# Shaping a nanobody against a Microvirga DUF507 protein

Our target is a DUF507 domain-containing protein from Microvirga, and the sequence here may be just one domain of it. The site is a helical surface where hydrophobic side chains lie among charged ones.

The target sequence: MPKQSHPPYRMYSPSLDAMMREVLHTLGDIAFANEVELEKVEESVRDPDLRESIKDKIRTAHQQRRQPYVDLLETLRRQQHRQSFAA

The starting nanobody: QVQLQESGGGLVQPGGSLRLSCAASGYTSEFYIDNWVRQAPGEGREWVSGISWDDGRTYYADSVKGRFTIARDNVKNTLYLLMDSLKSDDTAVYYCARYALDLGTYTESFYWGQGTQVTVSS

Backbone model:
């Protein structure tokens, strides 16, 4: 999924909302690439034990790769909450 | 659990049009992106188009820009791909796919349909 555009004006801080959306779309891109890699292994590796071992390594690497983006999303959501309280 | 079912594929002449549908049923998390993905014989899966749930932003692969349109009907919970100006190299099995992220747990889920065949042949 290419990320070529940003949404138009929003009710919250546009830069904060835009950043959260780009993080969500980045998480989706990473996950979709991982899913395609898992499908490729399923199709190409015939030995069931080796196949599952390779897929498990891919899944572990995926969790490690995605975690900083999950952490960033949590940070941004916490910051959005603080802006909702700023009167 | 989300279930996806494609329909609308068929045989069409070059320059023709088709509309694919993907009916979705089941639980949907707070954030998801719906996609069309195609696979020609003997090739890997190729992403075609996507639409995000949150703002309706649409995306297209360069190979289909200006010819294909992705749309969603939230009332019917149905995803569409309107394909115009079809070429022989558009021949493939077309899958709808949903990426879902639960914002409470950050659990990811992928859902794939079974595919619908599109054949463009003179």
């Amino acid at each position: 999924m290419p990320k070529q555009s940003h949404p138009p004006y929003r009710m919250y801080s546009p830069s904060l909302d835009a950043m959260m959306r780009e993080v969500l779309h980045t998480l989706g891109d990473i996950a979709f690439a991982n899913e395609v890699e898992l499908e490729k292994v399923e199709e190409s590796v015939r030995d069931p034990d080796l196949r599952e071992s390779i897929k498990d390594k891919i899944r572990t690497a995926h969790q490690q790769r995605r975690q900083p983006y999950v952490d960033l999303l949590e940070t941004l959501r916490r910051q959005q909450h603080r802006q909702s309280f700023a009167a | 659990q989300v279930q996806l079912q494609e329909s609308g594929g068929g045989l069409v002449q070059p320059g023709g049009s088709l509309r694919l549908s993907c009916a979705a049923s089941g639980y949907t998390s707070e954030f998801y992106i719906d996609n069309w993905v195609r696979q020609a014989p003997g090739e890997g899966r190729e992403w075609v188009s996507g639409i995000s749930w949150d703002d309706g932003r649409t995306y297209y692969a360069d190979s289909v820009k200006g010819r294909f349109t992705i749309a969603r009907d939230n009332v019917k919970n149905t995803l569409y791909l309107l394909m115009d100006s079809l070429k022989s190299d558009d021949t493939a099995v077309y899958y709808c796919a949903r990426y879902a992220l639960d914002l409470g747990t950050y659990t990811e889920s992928f859902y794939w349909g079974q595919g619908t065949q599109v054949t463009v042949s003179s």

Residues are numbered sequentially along each chain, without an antibody numbering scheme. All structures and binding effects here are computed predictions, not measurements.

Let's get our bearings. The binder's CDR1 and CDR2 loops meet the target around Arg21 and His25, and its framework lies against the target's Phe32. CDR3 touches two helical stretches of the target, Gly28 to Glu35 and His62 to Arg77. Each variant is built from, and compared with, the best design so far, which we call the template.

## 1. Phe110Lys

We begin in CDR3 with Phe110Lys, which is predicted to destabilize the complex severely. The phenylalanine rests against the target's Ala31, Phe32 and Glu35, whereas the lysine variant has no reliable pose. A flexible, charged chain probably suits this largely nonpolar patch poorly, even with a glutamate nearby.

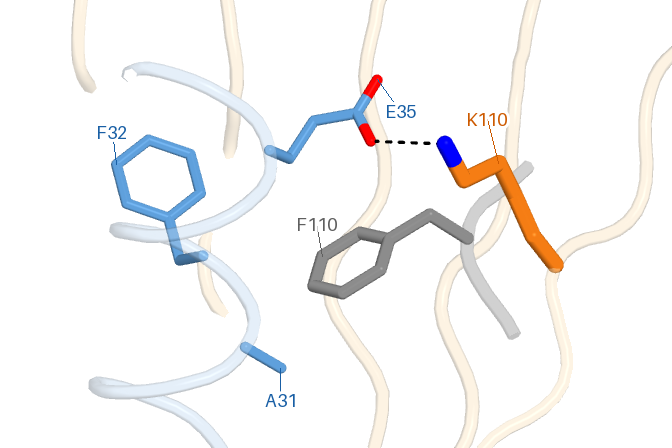
Phe110Lys beside the target's Ala31, Phe32 and Glu35, with the old side chain gray, the new one orange and target residues blue. The close-ups each come from a single predicted structure, whose polar contacts are dashed; the discussion ignores those that don't recur across predictions.

## 2. Leu101Gln and Tyr106Trp

With Leu101Gln and Tyr106Trp, both in CDR3, the modelled interaction gets much weaker. In the template, Leu101 only grazes the target, while Tyr106 covers the target's Val70, Leu73 and Glu74 and hydrogen-bonds to Arg77. The variant cannot be placed with confidence, and we cannot tell which mutation is responsible.

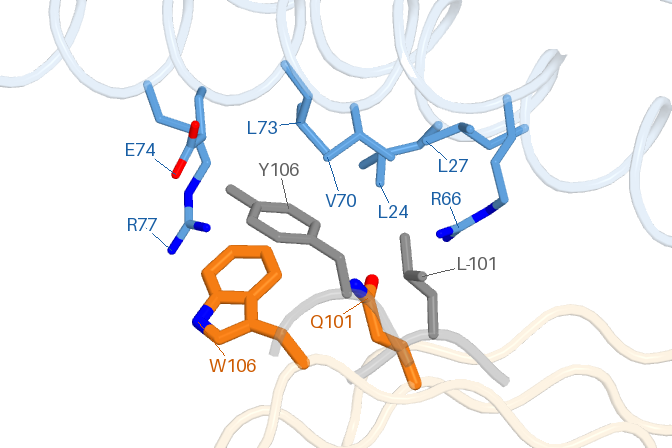
Leu101Gln and Tyr106Trp laid onto the template's pose, near the target's Leu24, Leu27, Val70 and Arg77.

## 3. Ile33Met and Phe110Gly

Pairing Ile33Met in CDR1 with Phe110Gly is predicted to destabilize the complex greatly. Ile33 just brushes the target's His25, but glycine removes the whole ring lying on Ala31 and Phe32. No dependable pose emerges. The missing ring is a natural suspect, though the methionine could also contribute.

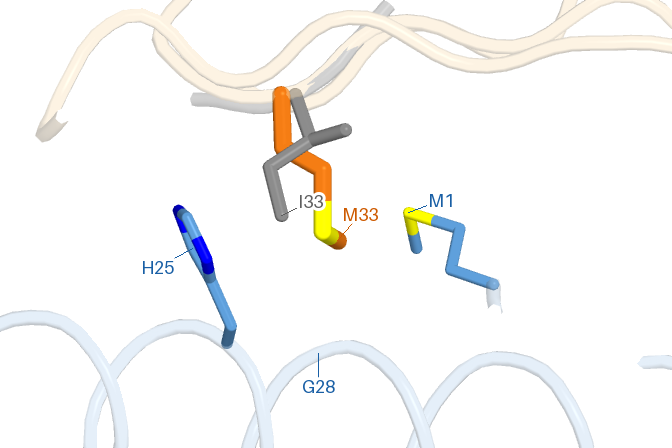
Ile33Met overlaid on the template's pose, with the target's Met1, His25 and Gly28.

## 4. Phe31Asp and Glu108Gln

Now take Phe31Asp in CDR1 with Glu108Gln in CDR3: the modelled interaction gets far weaker. The first mutation puts a charge where a ring touches the target's Leu24 and His25. The second removes the charge that pairs with the target's Arg66. Either could be costly, and the new contacts are too uncertain to read.

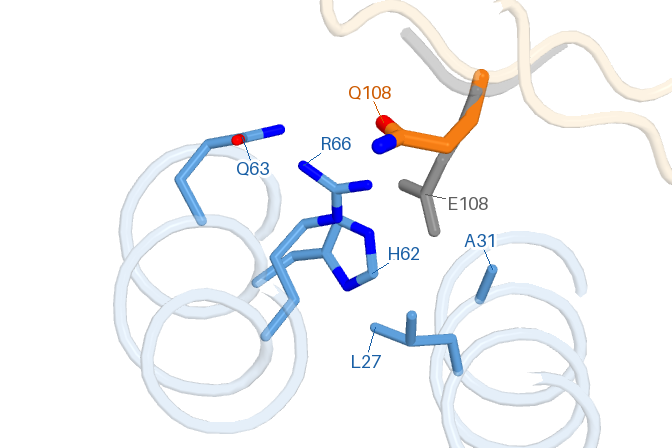
Glu108Gln laid onto the template's pose, near the target's His62, Gln63 and Arg66.

## 5. Tyr99Arg

Tyr99Arg, in CDR3, is predicted to destabilize the complex sharply. The tyrosine lies over the target's Gly28 and Ala31, residues small enough to let a ring approach the helix closely. Arginine yields no trustworthy pose, plausibly because it trades that flat surface for a charge that is hard to bury.

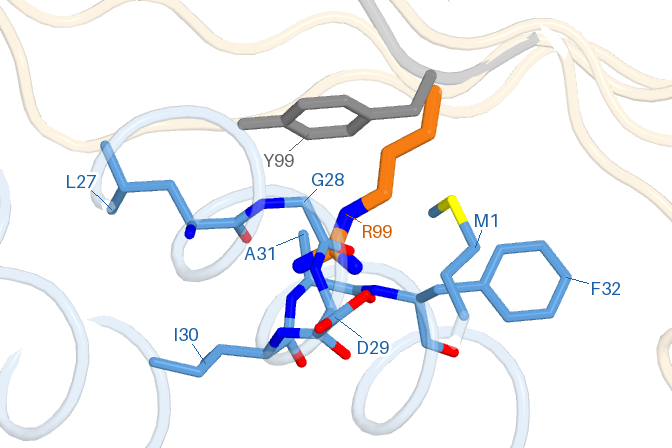
Tyr99Arg superimposed on the template's pose, beside the target's Leu27, Gly28, Ala31 and Phe32.

## 6. Arg57Ser

Over in CDR2, Arg57Ser makes the modelled interaction stronger. The arginine forms a salt bridge with the target's Glu22 and both touches and hydrogen-bonds to His25, yet serine makes no consistent contact. Elsewhere, the binder's Tyr99 gains packing against the target's Leu27. Perhaps the binder settles differently, but the local contacts do not explain the gain. This variant becomes the template.

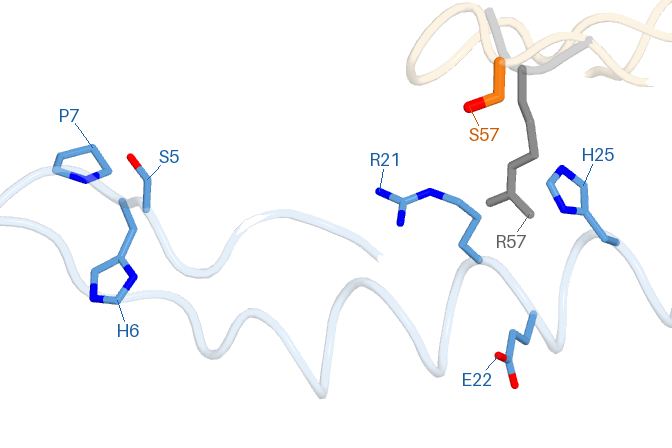
Arg57Ser with the target's Arg21, Glu22 and His25.

## 7. Asp54Val

In the same loop, Asp54Val is predicted to destabilize the complex. Aspartate makes a salt bridge with the target's Arg21, a residue that valine hardly reaches. Losing the charge pair is the likely cost, and the template keeps Asp54.

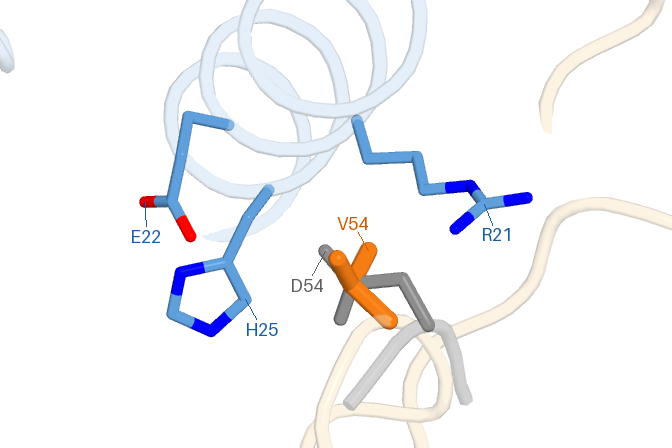
Asp54Val, with the old binder laid onto the new pose, near the target's Arg21, Glu22 and His25.

## 8. Tyr59Met and Tyr99Ile

When Tyr59Met in CDR2 accompanies Tyr99Ile, the modelled interaction gets much weaker. Tyr59 leans on the target's His25, and Tyr99 spans Leu27, Gly28 and Ala31. With both rings gone, the binder's placement is uncertain. Both replacements are hydrophobic, so shape may matter, although we cannot separate their effects.

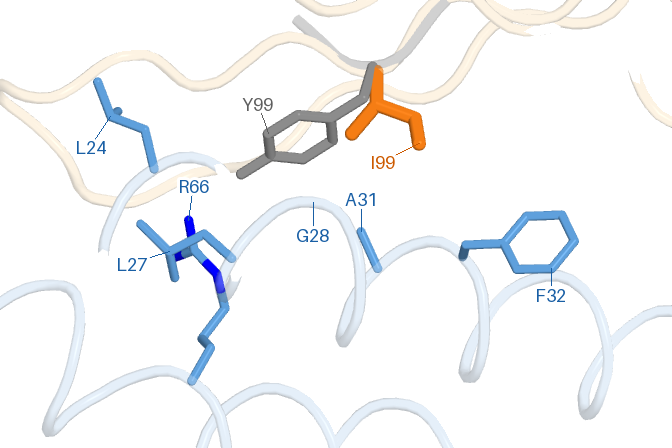
Tyr99Ile overlaid on the template's pose, with the target's Leu27, Gly28 and Ala31.

## 9. Tyr106Phe

Tyr106Phe removes just a hydroxyl, and it is predicted to destabilize the complex. The ring still covers the target's Val70, Leu73 and Glu74, and the backbone hydrogen bond with Arg66 survives, but the hydrogen bond to Arg77 disappears. A new salt bridge between the binder's Arg45 and the target's Glu39 does not make up the difference. We can infer that a polar group is useful at position 106.

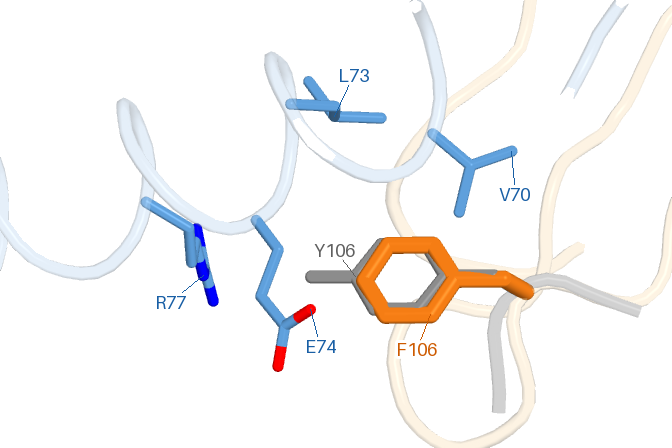
Tyr106Phe against the target's Val70, Leu73, Glu74 and Arg77.

## 10. Tyr59Ala and Phe110Arg

Together, Tyr59Ala and Phe110Arg leave the modelled interaction far weaker. Alanine strips away the ring beside the target's His25, while arginine brings a charge to the patch around Ala31 and Phe32. There is no convincing pose to inspect. The result echoes lysine at position 110, but here either mutation could be responsible.

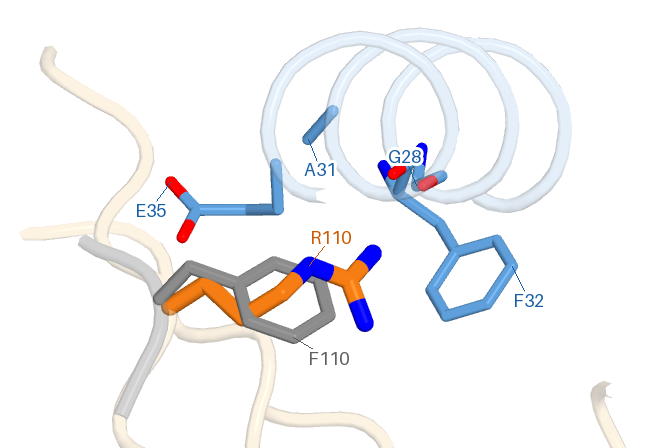
Phe110Arg laid onto the template's pose, near the target's Gly28, Ala31, Phe32 and Glu35.

## 11. Tyr99Trp and Glu108Trp

Tyr99Trp plus Glu108Trp is predicted to destabilize the complex heavily. Tyr99 sits close to the target's helix at Gly28, and Glu108 engages the target's His62 and Arg66. Two bulky rings might crowd this region, and the acidic group is lost as well. Without a reliable pose, both explanations remain conjecture.

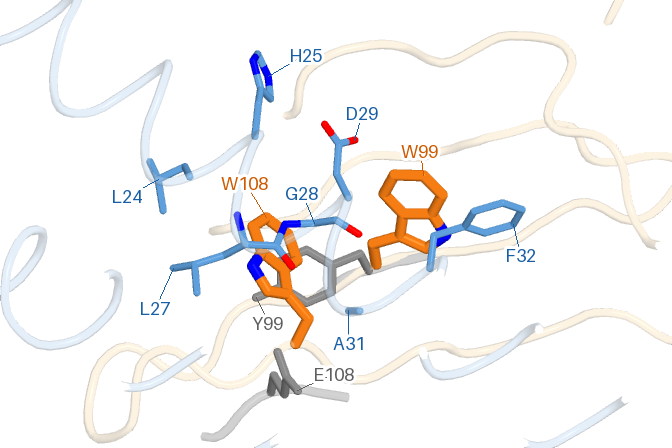
Tyr99Trp and Glu108Trp superimposed on the template's pose, with the target's Leu24, Leu27, Gly28 and Ala31.

## 12. Glu108Gln

What does Glu108Gln do alone? The modelled interaction gets much weaker. Glutamate hydrogen-bonds to the target's His62 and forms a salt bridge with Arg66. Glutamine is nearly the same size and can still hydrogen-bond, yet no clear binding arrangement emerges, which points to the negative charge. This mutation could account for variant 4 by itself, leaving the effect of Phe31Asp unknown.

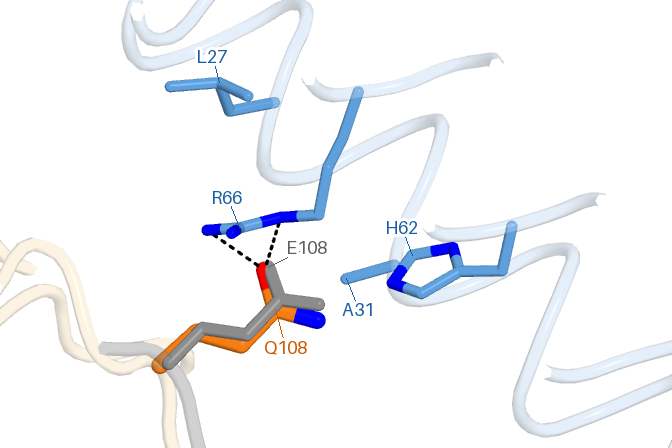
Glu108Gln beside the target's Leu27, Ala31, His62 and Arg66.

## 13. Phe110Tyr

Phe110Tyr adds a hydroxyl, and it is predicted to stabilize the complex. Tyrosine rests on the same target residues as phenylalanine: Ala31, Phe32 and Glu35. Keeping the ring presumably preserves the fit, but no new hydrogen bond appears to explain the improvement. Tyr110 joins Ser57 in the template.

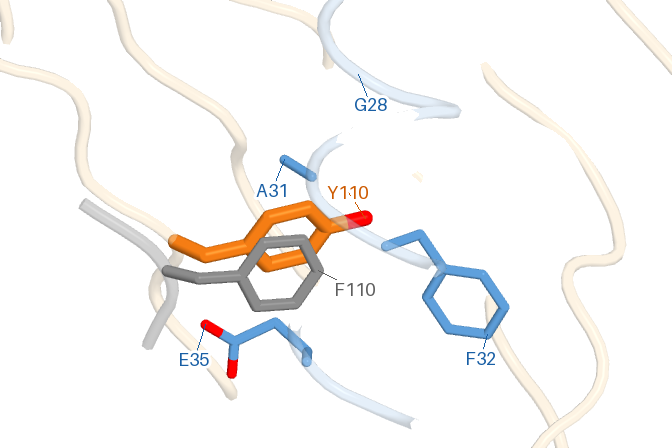
Phe110Tyr against the target's Gly28, Ala31, Phe32 and Glu35.

## 14. Ser57Lys and Tyr106Gln

With Ser57Lys and Tyr106Gln, the modelled interaction gets stronger. In the current template, Ser57 touches and hydrogen-bonds to the target's Arg21, whereas lysine only skims Arg21 and Glu22. Tyr106, by now, hydrogen-bonds to the target's Glu74. Glutamine retains that bond, the backbone bond with Arg66 and the packing on Val70, and adds a hydrogen bond to Gln67. The binder's Leu103 also comes to rest on Glu74.

This fits the idea that position 106 benefits from a polar group, though neither mutation can take the credit alone. We carry both forward.

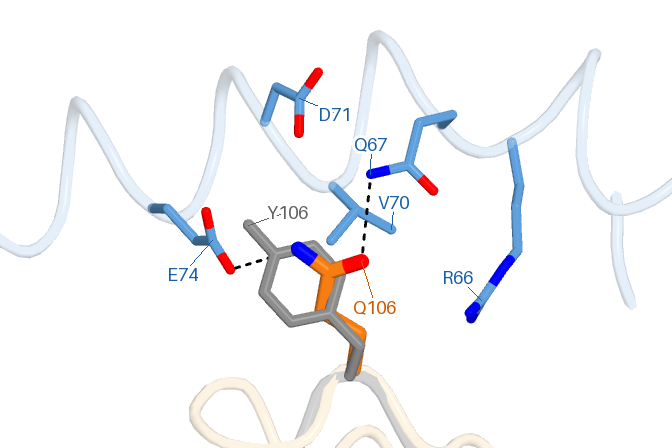
Tyr106Gln among the target's Arg66, Gln67, Val70 and Glu74.

## 15. Asp54Gln and Tyr110Asp

Combining Asp54Gln with Tyr110Asp is predicted to destabilize the complex drastically. One mutation neutralizes the partner of the target's Arg21. The other replaces a ring with a short acid near the target's Glu35, where like charges could repel. Both may hurt, but the variant's pose is too doubtful to tell us more.

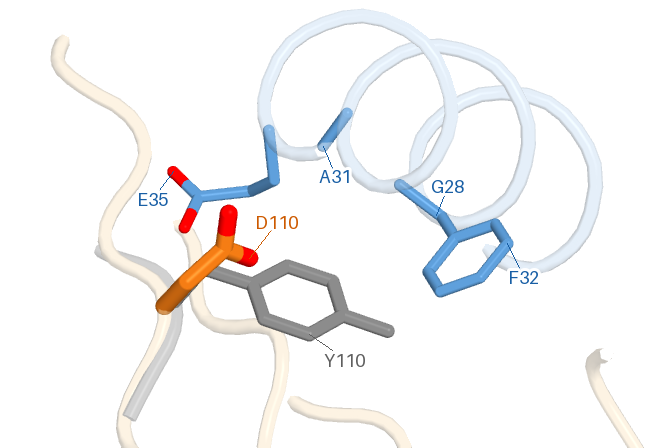
Tyr110Asp overlaid on the template's pose, near the target's Ala31, Phe32 and Glu35.

## 16. Asp54Tyr

Asp54Tyr makes the modelled interaction far weaker. Aspartate's packing and salt bridge with the target's Arg21 give way to a glancing contact with Gln80. The binder's Asp55 takes over the salt bridge, but Trp53, Tyr59 and Leu101 lose their respective contacts with the target's Met20, Arg21 backbone and Leu24. The large ring seems to disturb the surrounding interface, which may be why it costs more than valine does.

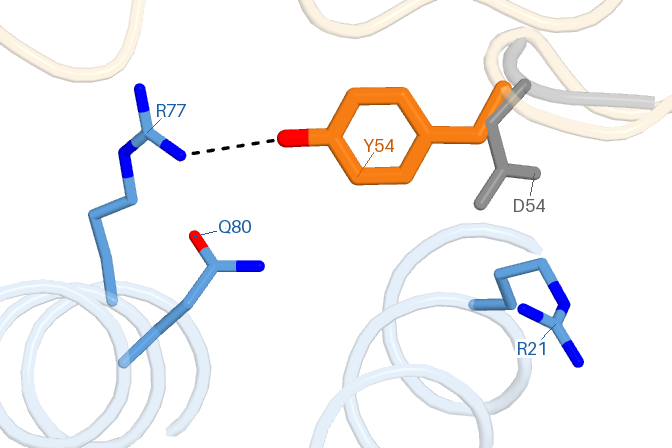
Asp54Tyr with the target's Arg21, Arg77 and Gln80.

## 17. Glu108Asp

With Glu108Asp, the modelled interaction is essentially unchanged. The shorter acid keeps the hydrogen bond to the target's His62 and the salt bridge with Arg66. Packing on His62 drops away, while the binder's Leu101 picks up the target's Val70. Set beside glutamine, this suggests that charge matters more than length here. The template retains Glu108.

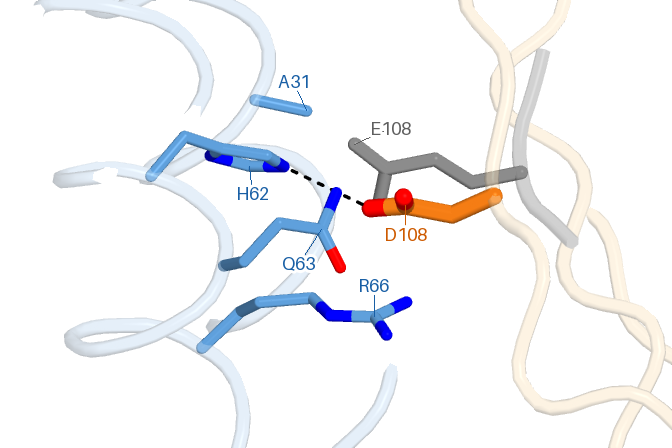
Glu108Asp beside the target's Ala31, His62, Gln63 and Arg66.

## What this target wants from a binder

The best design overall is variant 14: QVQLQESGGGLVQPGGSLRLSCAASGYTSEFYIDNWVRQAPGEGREWVSGISWDDGKTYYADSVKGRFTIARDNVKNTLYLLMDSLKSDDTAVYYCARYALDLGTQTESYYWGQGTQVTVSS

It differs from the start by Arg57Lys, Tyr106Gln and Phe110Tyr. Its modelled interaction is much stronger than the starting design's, and its interface is predicted with confidence.

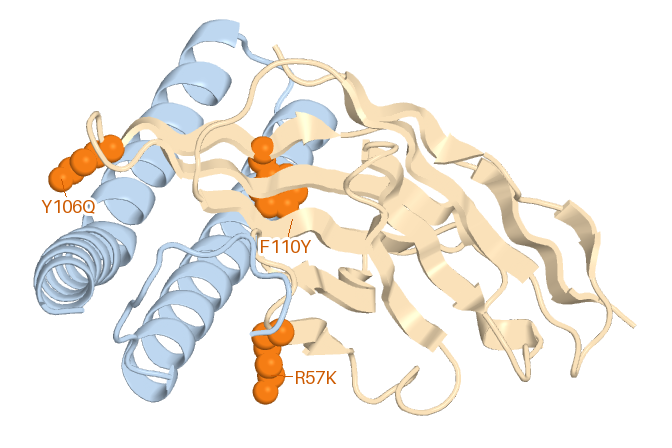
The whole final complex, with the target pale blue, the binder pale orange and side chains that differ from the start as orange spheres.

So what should we take away? The predictions favor aromatic rings over the target's Gly28, Ala31 and Phe32, with tyrosine the best residue tried at binder positions 99 and 110. Flanking these, they favor acids facing the target's arginines: Asp54 opposite Arg21, and glutamate or aspartate at 108 opposite Arg66 and His62.

At binder position 106, they lean toward a side chain that can hydrogen-bond while lying on the target's Val70. Position 57 appears not to need a salt bridge. The binder's Phe31, Trp53 and Tyr59 cover the target's helix from Met20 to His25, and framework residues surround its Phe32, though none of these is tested alone.

The changes to avoid, as far as the predictions go, are putting a charge at 99 or 110, removing the acid at 54 or 108, placing a bulky ring at 54, and leaving a purely nonpolar ring at 106.